The target is a nuclear transport factor 2 family protein from Hyphomicrobiales: MAKMDMDGLWMVERAFWLDGVEAYEANLHDEAVMVFPGLGILDREAIIDSIRHAPRWTQLEMSDQRAITAGTTAVLAYAAEGRREGAEPYRARCISTYVKRPEGWRMISHQQTPV

The starting binder is a nanobody, numbered sequentially along its chain: QVQLVESGGGLVQAGDSLRLSCAASGRTSSILAVAWFRQAPGKEREFVAAILTRDGTTYYADSVRGRFTISKDNAKNTVNLRMNSLKSEDTAIYYCAAKVDIFGSDLPKPSHLDYWGQGTQVTVSS

Predicted complex (target, then binder):
């Protein structure tokens, strides 16, 4: 796995925070799940429906980034600080799993642990 | 894109019951959760209760558990808070809030809610 390929996955990860529903439709696996503390386990349909109308983060700082690759699987782990219009930042530790498909990499799971 | 209007506040005596309603309009199909918060004079806004729209799961602050019930009326697009056995310390402005973004979903944290109503006053006299 080349360093430039991993930089591409980090850019996709940022897009899930900063960009709209089109980034989700392009980069989510058809069986993707996300886990959030107050909302539980969301499947692709629920994720897309939510993001379609959601405001997006305007700033994102990632730190403590780790990437692990195993064949056609990549795992990104990081600390995030997201900001929106308003004063209080959102902080969480996050993990995402990507699988390589013929059409490109797709995120198959994501979890956030707010701090 | 989502508007919330609270109603049902007023002056009641300790021990009484009161029912608050939160009417949602706009893109209401995007709402993942509705929460009630309250703010007493001189205090920070505190979590009261929340309900998830997808499966009806409810959450309550310890101070109201067993006395307050949150429920959803899908036909009227409202979320109701029935408050029983009211105490003077329940006196506050009560706010309805909605979650539409999956990110930042610690519902007791006000900063994680995306839309807010203007509030309705509840005053409990002894």
């Amino acid at each position: 796995m080349a360093k430039m390929d991993m930089d591409g996955l980090w850019m996709v990860e940022r897009a899930f925070w900063l960009d709209g529903v089109e980034a989700y439709e392009a980069n989510l696996h058809d069986e993707a799940v996300m886990v959030f503390p107050g909302l539980g386990i969301l499947d692709r349909e629920a994720i897309i429906d939510s993001i379609r109308h959601a405001p997006r983060w305007t700033q994102l700082e990632m730190s403590d980034q780790r990437a692990i690759t195993a064949g056609t699987t990549a795992v990104l782990a990081y600390a995030a600080e997201g900001r929106r219009e308003g004063a209080e930042p959102y902080r969480a530790r996050c993990i995402s799993t990507y699988v390589k498909r013929p059409e490109g990499w797709r995120m198959i799971s994501h979890q956030q642990t707010p701090v | 894109q989502v508007q919330l209007v609270e109603s049902g506040g007023g002056l009641v005596q300790a021990g009484d019951s009161l029912r608050l309603s939160c009417a949602a309009s706009g893109r209401t199909s995007s709402i993942l959760a509705v929460a009630w918060f309250r703010q007493a004079p001189g205090k920070e806004r505190e979590f009261v209760a929340a309900i998830l729209t997808r499966d009806g799961t409810t959450y309550y602050a310890d101070s109201v558990r067993g006395r307050f019930t949150i429920s959803k009326d899908n036909a009227k697009n409202t979320v109701n808070l029935r408050m029983n056995s009211l105490k003077s310390e329940d006196t506050a402005i009560y706010y309805c809030a909605a979650k539409v973004d999956i990110f930042g979903s610690d519902l007791p944290k006000p900063s994680h809610l995306d839309y807010w109503g203007q509030g309705t006053q509840v005053t409990v006299s002894s």

All structures and binding effects described here are computed predictions, not measurements.

## Variant 1

The variant carrying Asp101 to Trp, Ser105 to Thr and Lys109 to Trp, all in CDR3, is predicted to engage the target far less strongly than the starting design. It finds no reliable pose. Asp101 forms salt bridges with target Arg56 and Arg84, which tryptophan cannot replace, though the other substitutions may also contribute. The start remains the incumbent.

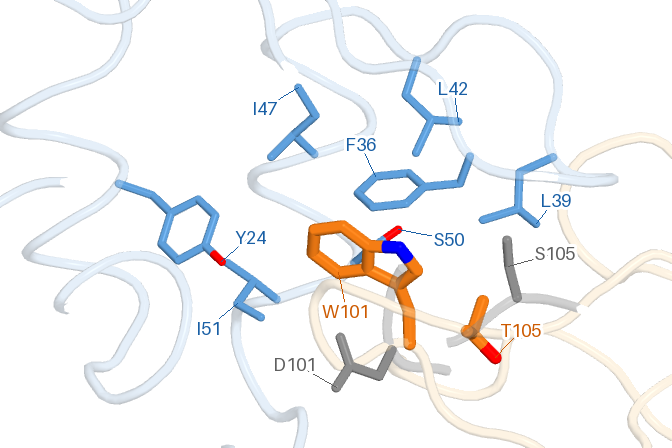
Asp101 to Trp and Ser105 to Thr near target Phe36, Leu39 and Ile51, with old side chains gray, new ones orange and target residues blue. In every panel, a dashed line is a polar contact in that particular model; the discussion ignores those that don't recur across predictions.

## Variant 2

I'd call Asp101 to Glu with Lys109 to Arg a predicted winner for binding. The longer acid keeps the bridge to target Arg56 and trades Arg84 and Ala54 for packing on Trp57. Arg109 hydrogen-bonds to the backbone of target Val115, which lysine only grazes. Either could explain the gain, and both enter the new incumbent.

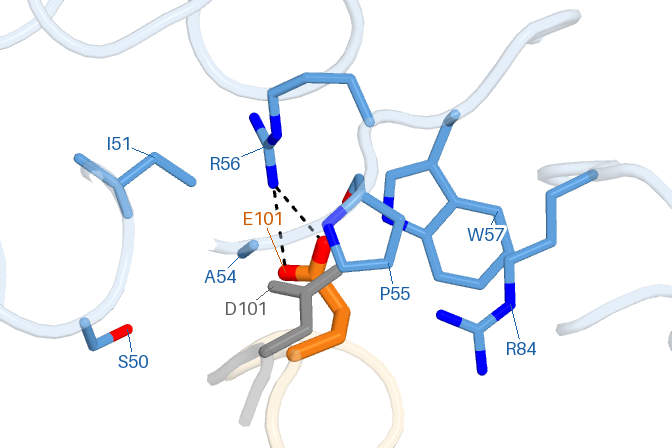
Asp101 to Glu beside target Arg56, Trp57 and Arg84.

## Variant 3

With Leu52 to Tyr, Val100 to Ala and Asp114 to Gln, predicted binding is far inferior to the incumbent's. No dependable pose emerges. In CDR2, Leu52 rests on target Leu39, while in CDR3, Val100 makes only glancing contact and Asp114 pairs with target Arg84. Crowding by tyrosine and loss of that charge pair are both plausible causes.

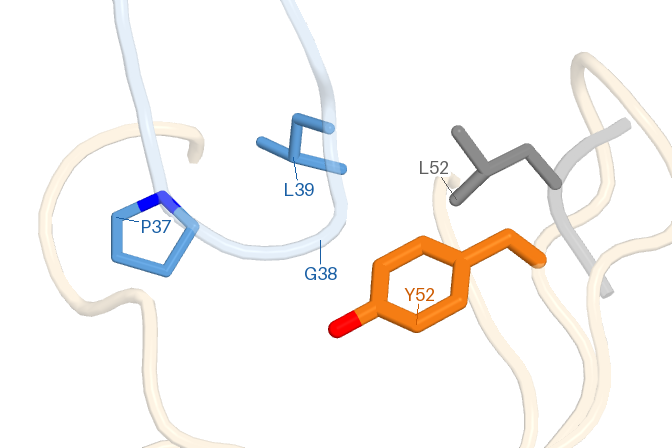
Leu52 to Tyr beside target Pro37, Gly38 and Leu39.

## Variant 4

What Arg27 to Gln and Ser29 to Arg do in CDR1 is reduce predicted binding. The contacts don't explain it. Gln27 packs and hydrogen-bonds on target His53, which arginine only brushes in the incumbent, and binder Ser30 gains a bond to the target's Asp49 backbone. Neither residue at 29 makes steady contact. The incumbent stands.

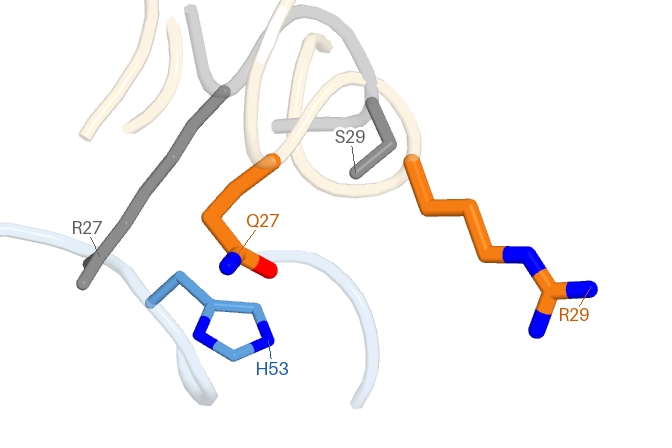
Arg27 to Gln and Ser29 to Arg, with target His53.

## Variant 5

Swapped into the incumbent, Glu101 to Asp, Phe103 to Trp and Arg109 to Lys severely impair predicted binding. The model cannot place this variant confidently. Two substitutions simply restore starting residues, which singles out Trp103. Phe103 nestles among target Phe16, Trp17, Phe36, Trp57 and Gln112, and I infer that this largely aromatic pocket accommodates an indole poorly.

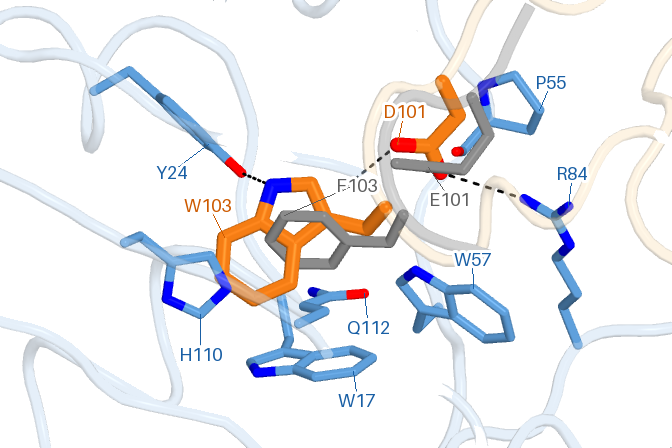
Phe103 to Trp and Glu101 to Asp, with target Trp17, Trp57, Arg84 and Gln112.

## Variant 6

The variant with Val34 to Ala, Val100 to Ser and Glu101 to Gly is expected to bind much more weakly than the incumbent. Its pose is unresolved. Neither valine contacts the target much, whereas glycine forfeits the bridge to target Arg56 and the packing on Trp57. That is my first suspect, although the valines may support the loops.

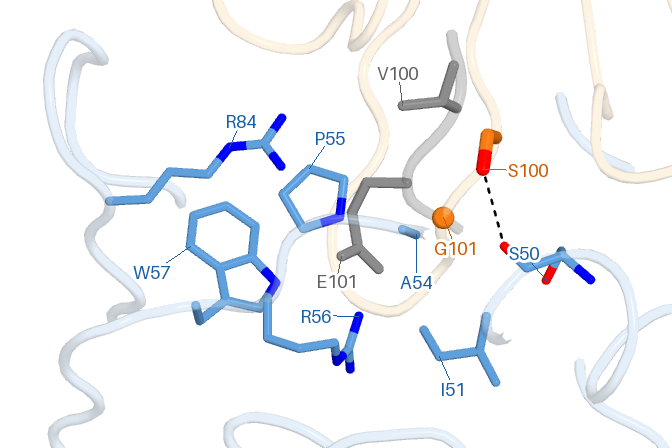
Glu101 to Gly and Val100 to Ser near target Ala54, Arg56 and Trp57.

## Variant 7

I'd call Arg27 to Gln, Ser29 to Arg and Ile102 to Pro a winning combination for predicted binding. The first two lost on their own in variant 4, so proline makes the difference. Ile102 lies against target Phe36, Leu39 and Leu42; Pro102 keeps Phe36 and reaches Ile51, perhaps also stiffening CDR3 into a suitable turn. Gln27 again bonds to target His53, and binder Leu32 picks up Leu42. All three substitutions carry forward.

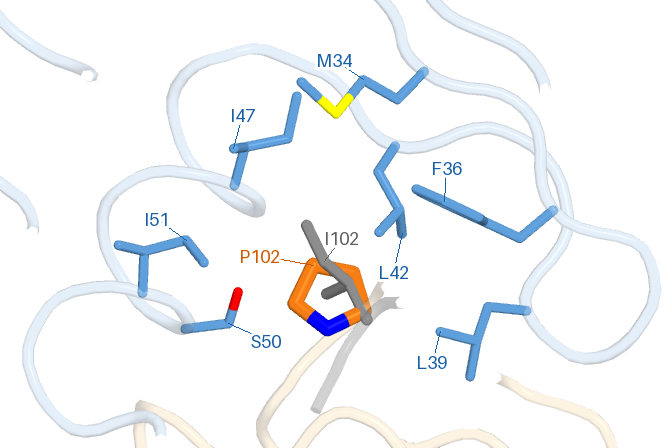
Ile102 to Pro among target Phe36, Leu39, Leu42 and Ile51.

## Variant 8

Set against this incumbent, the variant with Ser30 to His, Glu101 to Tyr and Tyr115 to Arg shows far inferior computed binding. No convincing pose survives. Binder Ser30 and Tyr115 hydrogen-bond to the target backbone at Asp49 and His53 respectively, and Glu101 pairs with Arg56. With three polar anchors changed together, blame cannot be assigned.

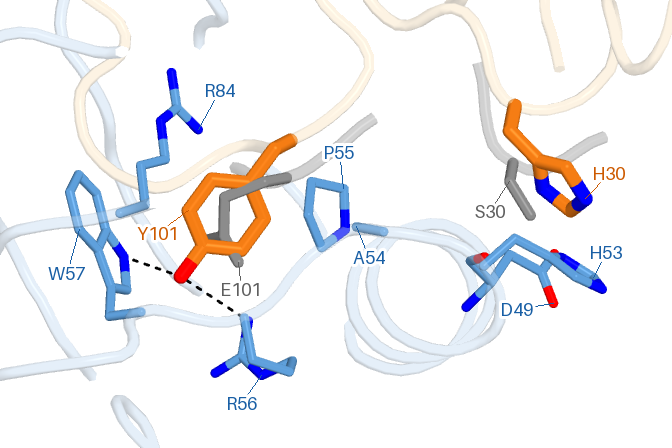
Glu101 to Tyr and Ser30 to His near target Asp49, His53 and Arg56.

## Variant 9

What Leu32 to Tyr and Gly104 to Met do is sharply reduce predicted binding. The placement becomes uncertain. Leu32 fits against target Leu39, Leu42 and Ser50, while Gly104 bonds through its backbone to target Gln112. Both substitutions add bulk where there may be little room.

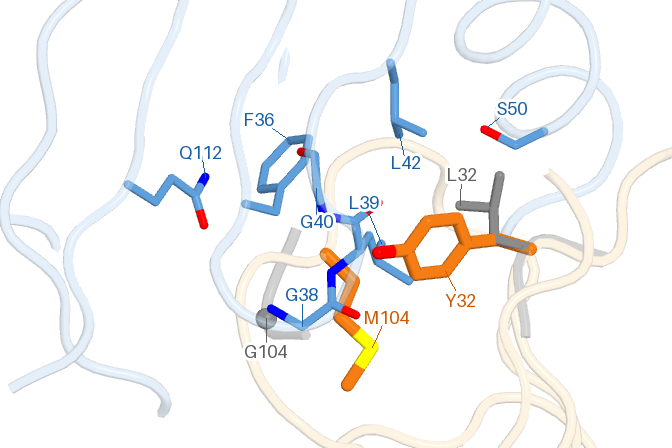
Leu32 to Tyr and Gly104 to Met, laid onto the earlier design's pose near target Leu39, Leu42 and Gln112.

## Variant 10

Introduced together, Pro102 to Ile, Phe103 to Ile and Gly104 to Tyr greatly impair modelled binding. Again there is no trustworthy pose. Isoleucine at 102 docks in earlier designs, so I suspect the other two: Ile103 lacks a ring for the target's aromatic pocket, and Tyr104 may obstruct the backbone's approach to target Gln112.

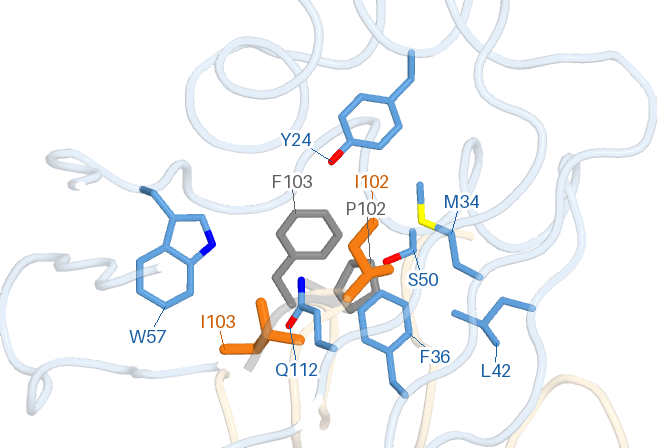
Phe103 to Ile and Pro102 to Ile among target Phe36, Leu42, Trp57 and Gln112.

## Variant 11

The Leu52 to Tyr, Gly104 to Ser and Leu107 to Ser variant is predicted to engage the target far less strongly than the incumbent. It too lacks a settled pose. Leu52 packs against target Gly38 and Leu39, which Leu107 merely skims. Tyr52 may be too large, or position 104 may need glycine's flexibility, but neither is tested alone.

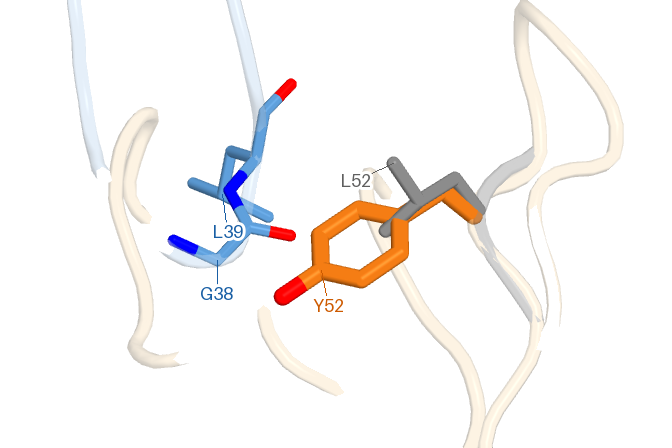
Leu52 to Tyr, laid onto the earlier design's pose beside target Gly38 and Leu39.

## Variant 12

I'd call Pro108 to Ser a winner for predicted binding. Neither residue touches the target steadily, yet binder Ser105 gains a hydrogen bond to the target's Gly38 backbone, and the backbone of binder Ser111 gains one to Arg84. Removing the proline presumably lets this stretch of CDR3 settle closer. This becomes the incumbent.

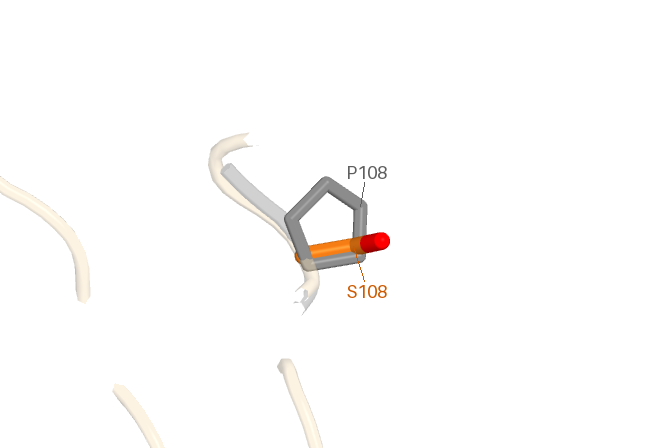
Pro108 to Ser, with no target residue close enough to be drawn.

## Variant 13

For Ser30 to Leu, Pro102 to Phe and Arg109 to Ala, computed binding proves far inferior to the incumbent's. Phe102 touches more of the target than proline does, including Tyr24, Met34 and Ile47. However, Leu30 loses the bond to target Asp49, Ala109 loses the salt bridge that Arg109 now makes with target Glu88, and binder Gln27 and Leu32 shed contacts. The extra packing apparently cannot compensate, and may itself displace CDR1.

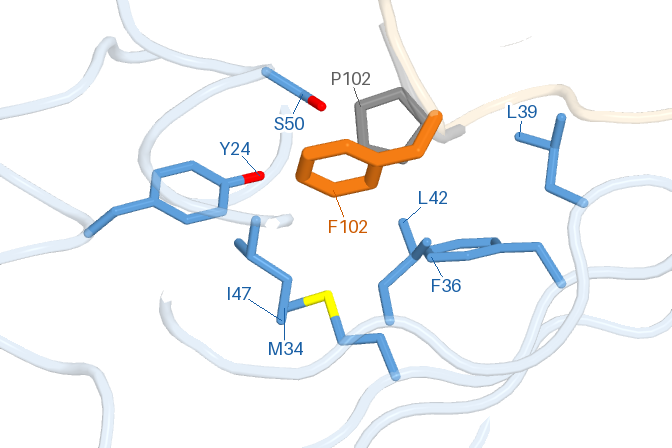
Pro102 to Phe among target Tyr24, Met34, Phe36 and Ile47.

## Variant 14

What Gln27 to Leu, Ser30 to Ala and Pro102 to Ile do is lower predicted binding. Leu27 and Ala30 still pack on target His53, but the hydrogen bonds to His53 and Asp49 disappear, with only a backbone bond to Ser50 in exchange. Ile102 adds contact with target Met34 and Leu42, though the drop agrees with the earlier preference for proline.

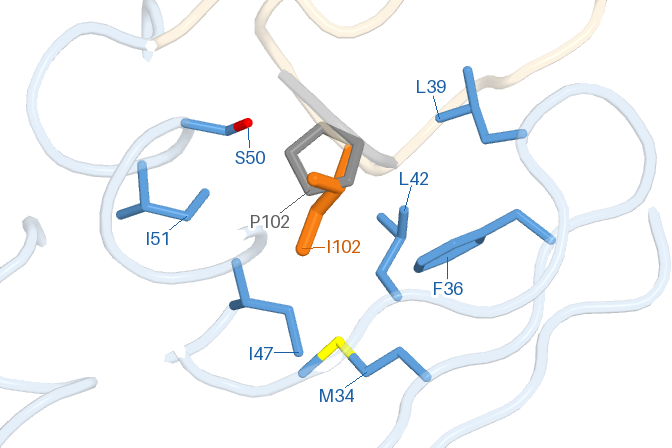
Pro102 to Ile among target Met34, Phe36, Leu42 and Ile51.

## Variant 15

Swapped into the incumbent, Gln27 to Arg and Glu101 to Asn badly impair predicted binding. Arg27 preserves the contacts with target His53, although binder Ser30 loses its hold on Asp49 and His53. Asn101 hydrogen-bonds to target Arg56 and the Pro55 backbone but gives up the salt bridge and Trp57 packing. The missing charge is the likelier cause, though it is not isolated.

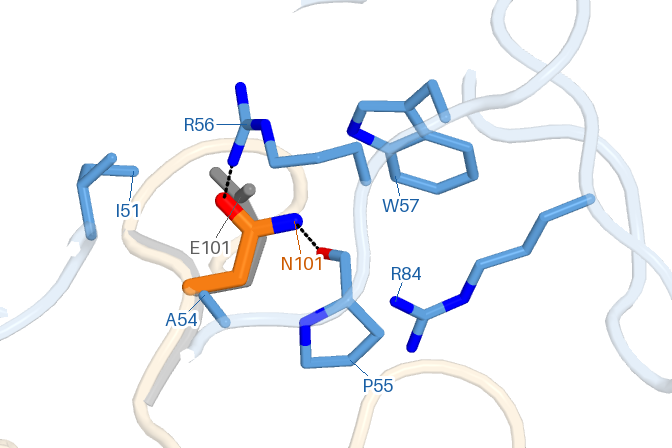
Glu101 to Asn beside target Pro55, Arg56 and Trp57.

## What the target wants

The best design is variant 12, which carries Gln27, Arg29, Glu101, Pro102, Ser108 and Arg109. It has a confidently modelled interface and is predicted to bind far better than the start.

Its sequence is: QVQLVESGGGLVQAGDSLRLSCAASGQTRSILAVAWFRQAPGKEREFVAAILTRDGTTYYADSVRGRFTISKDNAKNTVNLRMNSLKSEDTAIYYCAAKVEPFGSDLSRPSHLDYWGQGTQVTVSS

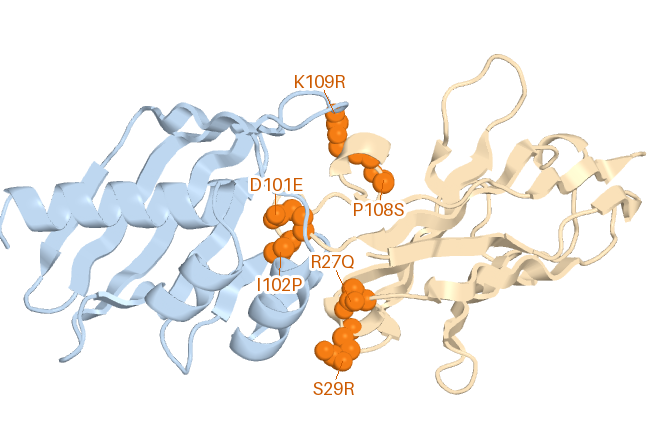
The final complex, with the target pale blue, the binder pale orange and side chains that differ from the start as orange spheres.

The predictions favor a CDR3 that places Phe103 in the target's aromatic pocket, with compact Pro102 against target Phe36 and Ile51, glycine at 104 and serine rather than proline at 108. Around this core they favor complementary charges: binder Glu101 with target Arg56, Asp114 with Arg84, and Arg109 with Glu88. The best design also sets polar Gln27 and Ser30 against the target helix bearing Asp49 and His53, and Leu32 and Leu52 against target Leu39.

The predictions argue against tryptophan at 103. Less certainly, since these substitutions always come with others, they disfavor a neutral residue at 101, any side chain at 104, tyrosine at 32 or 52, and trading CDR1 hydrogen bonds for hydrophobic contact.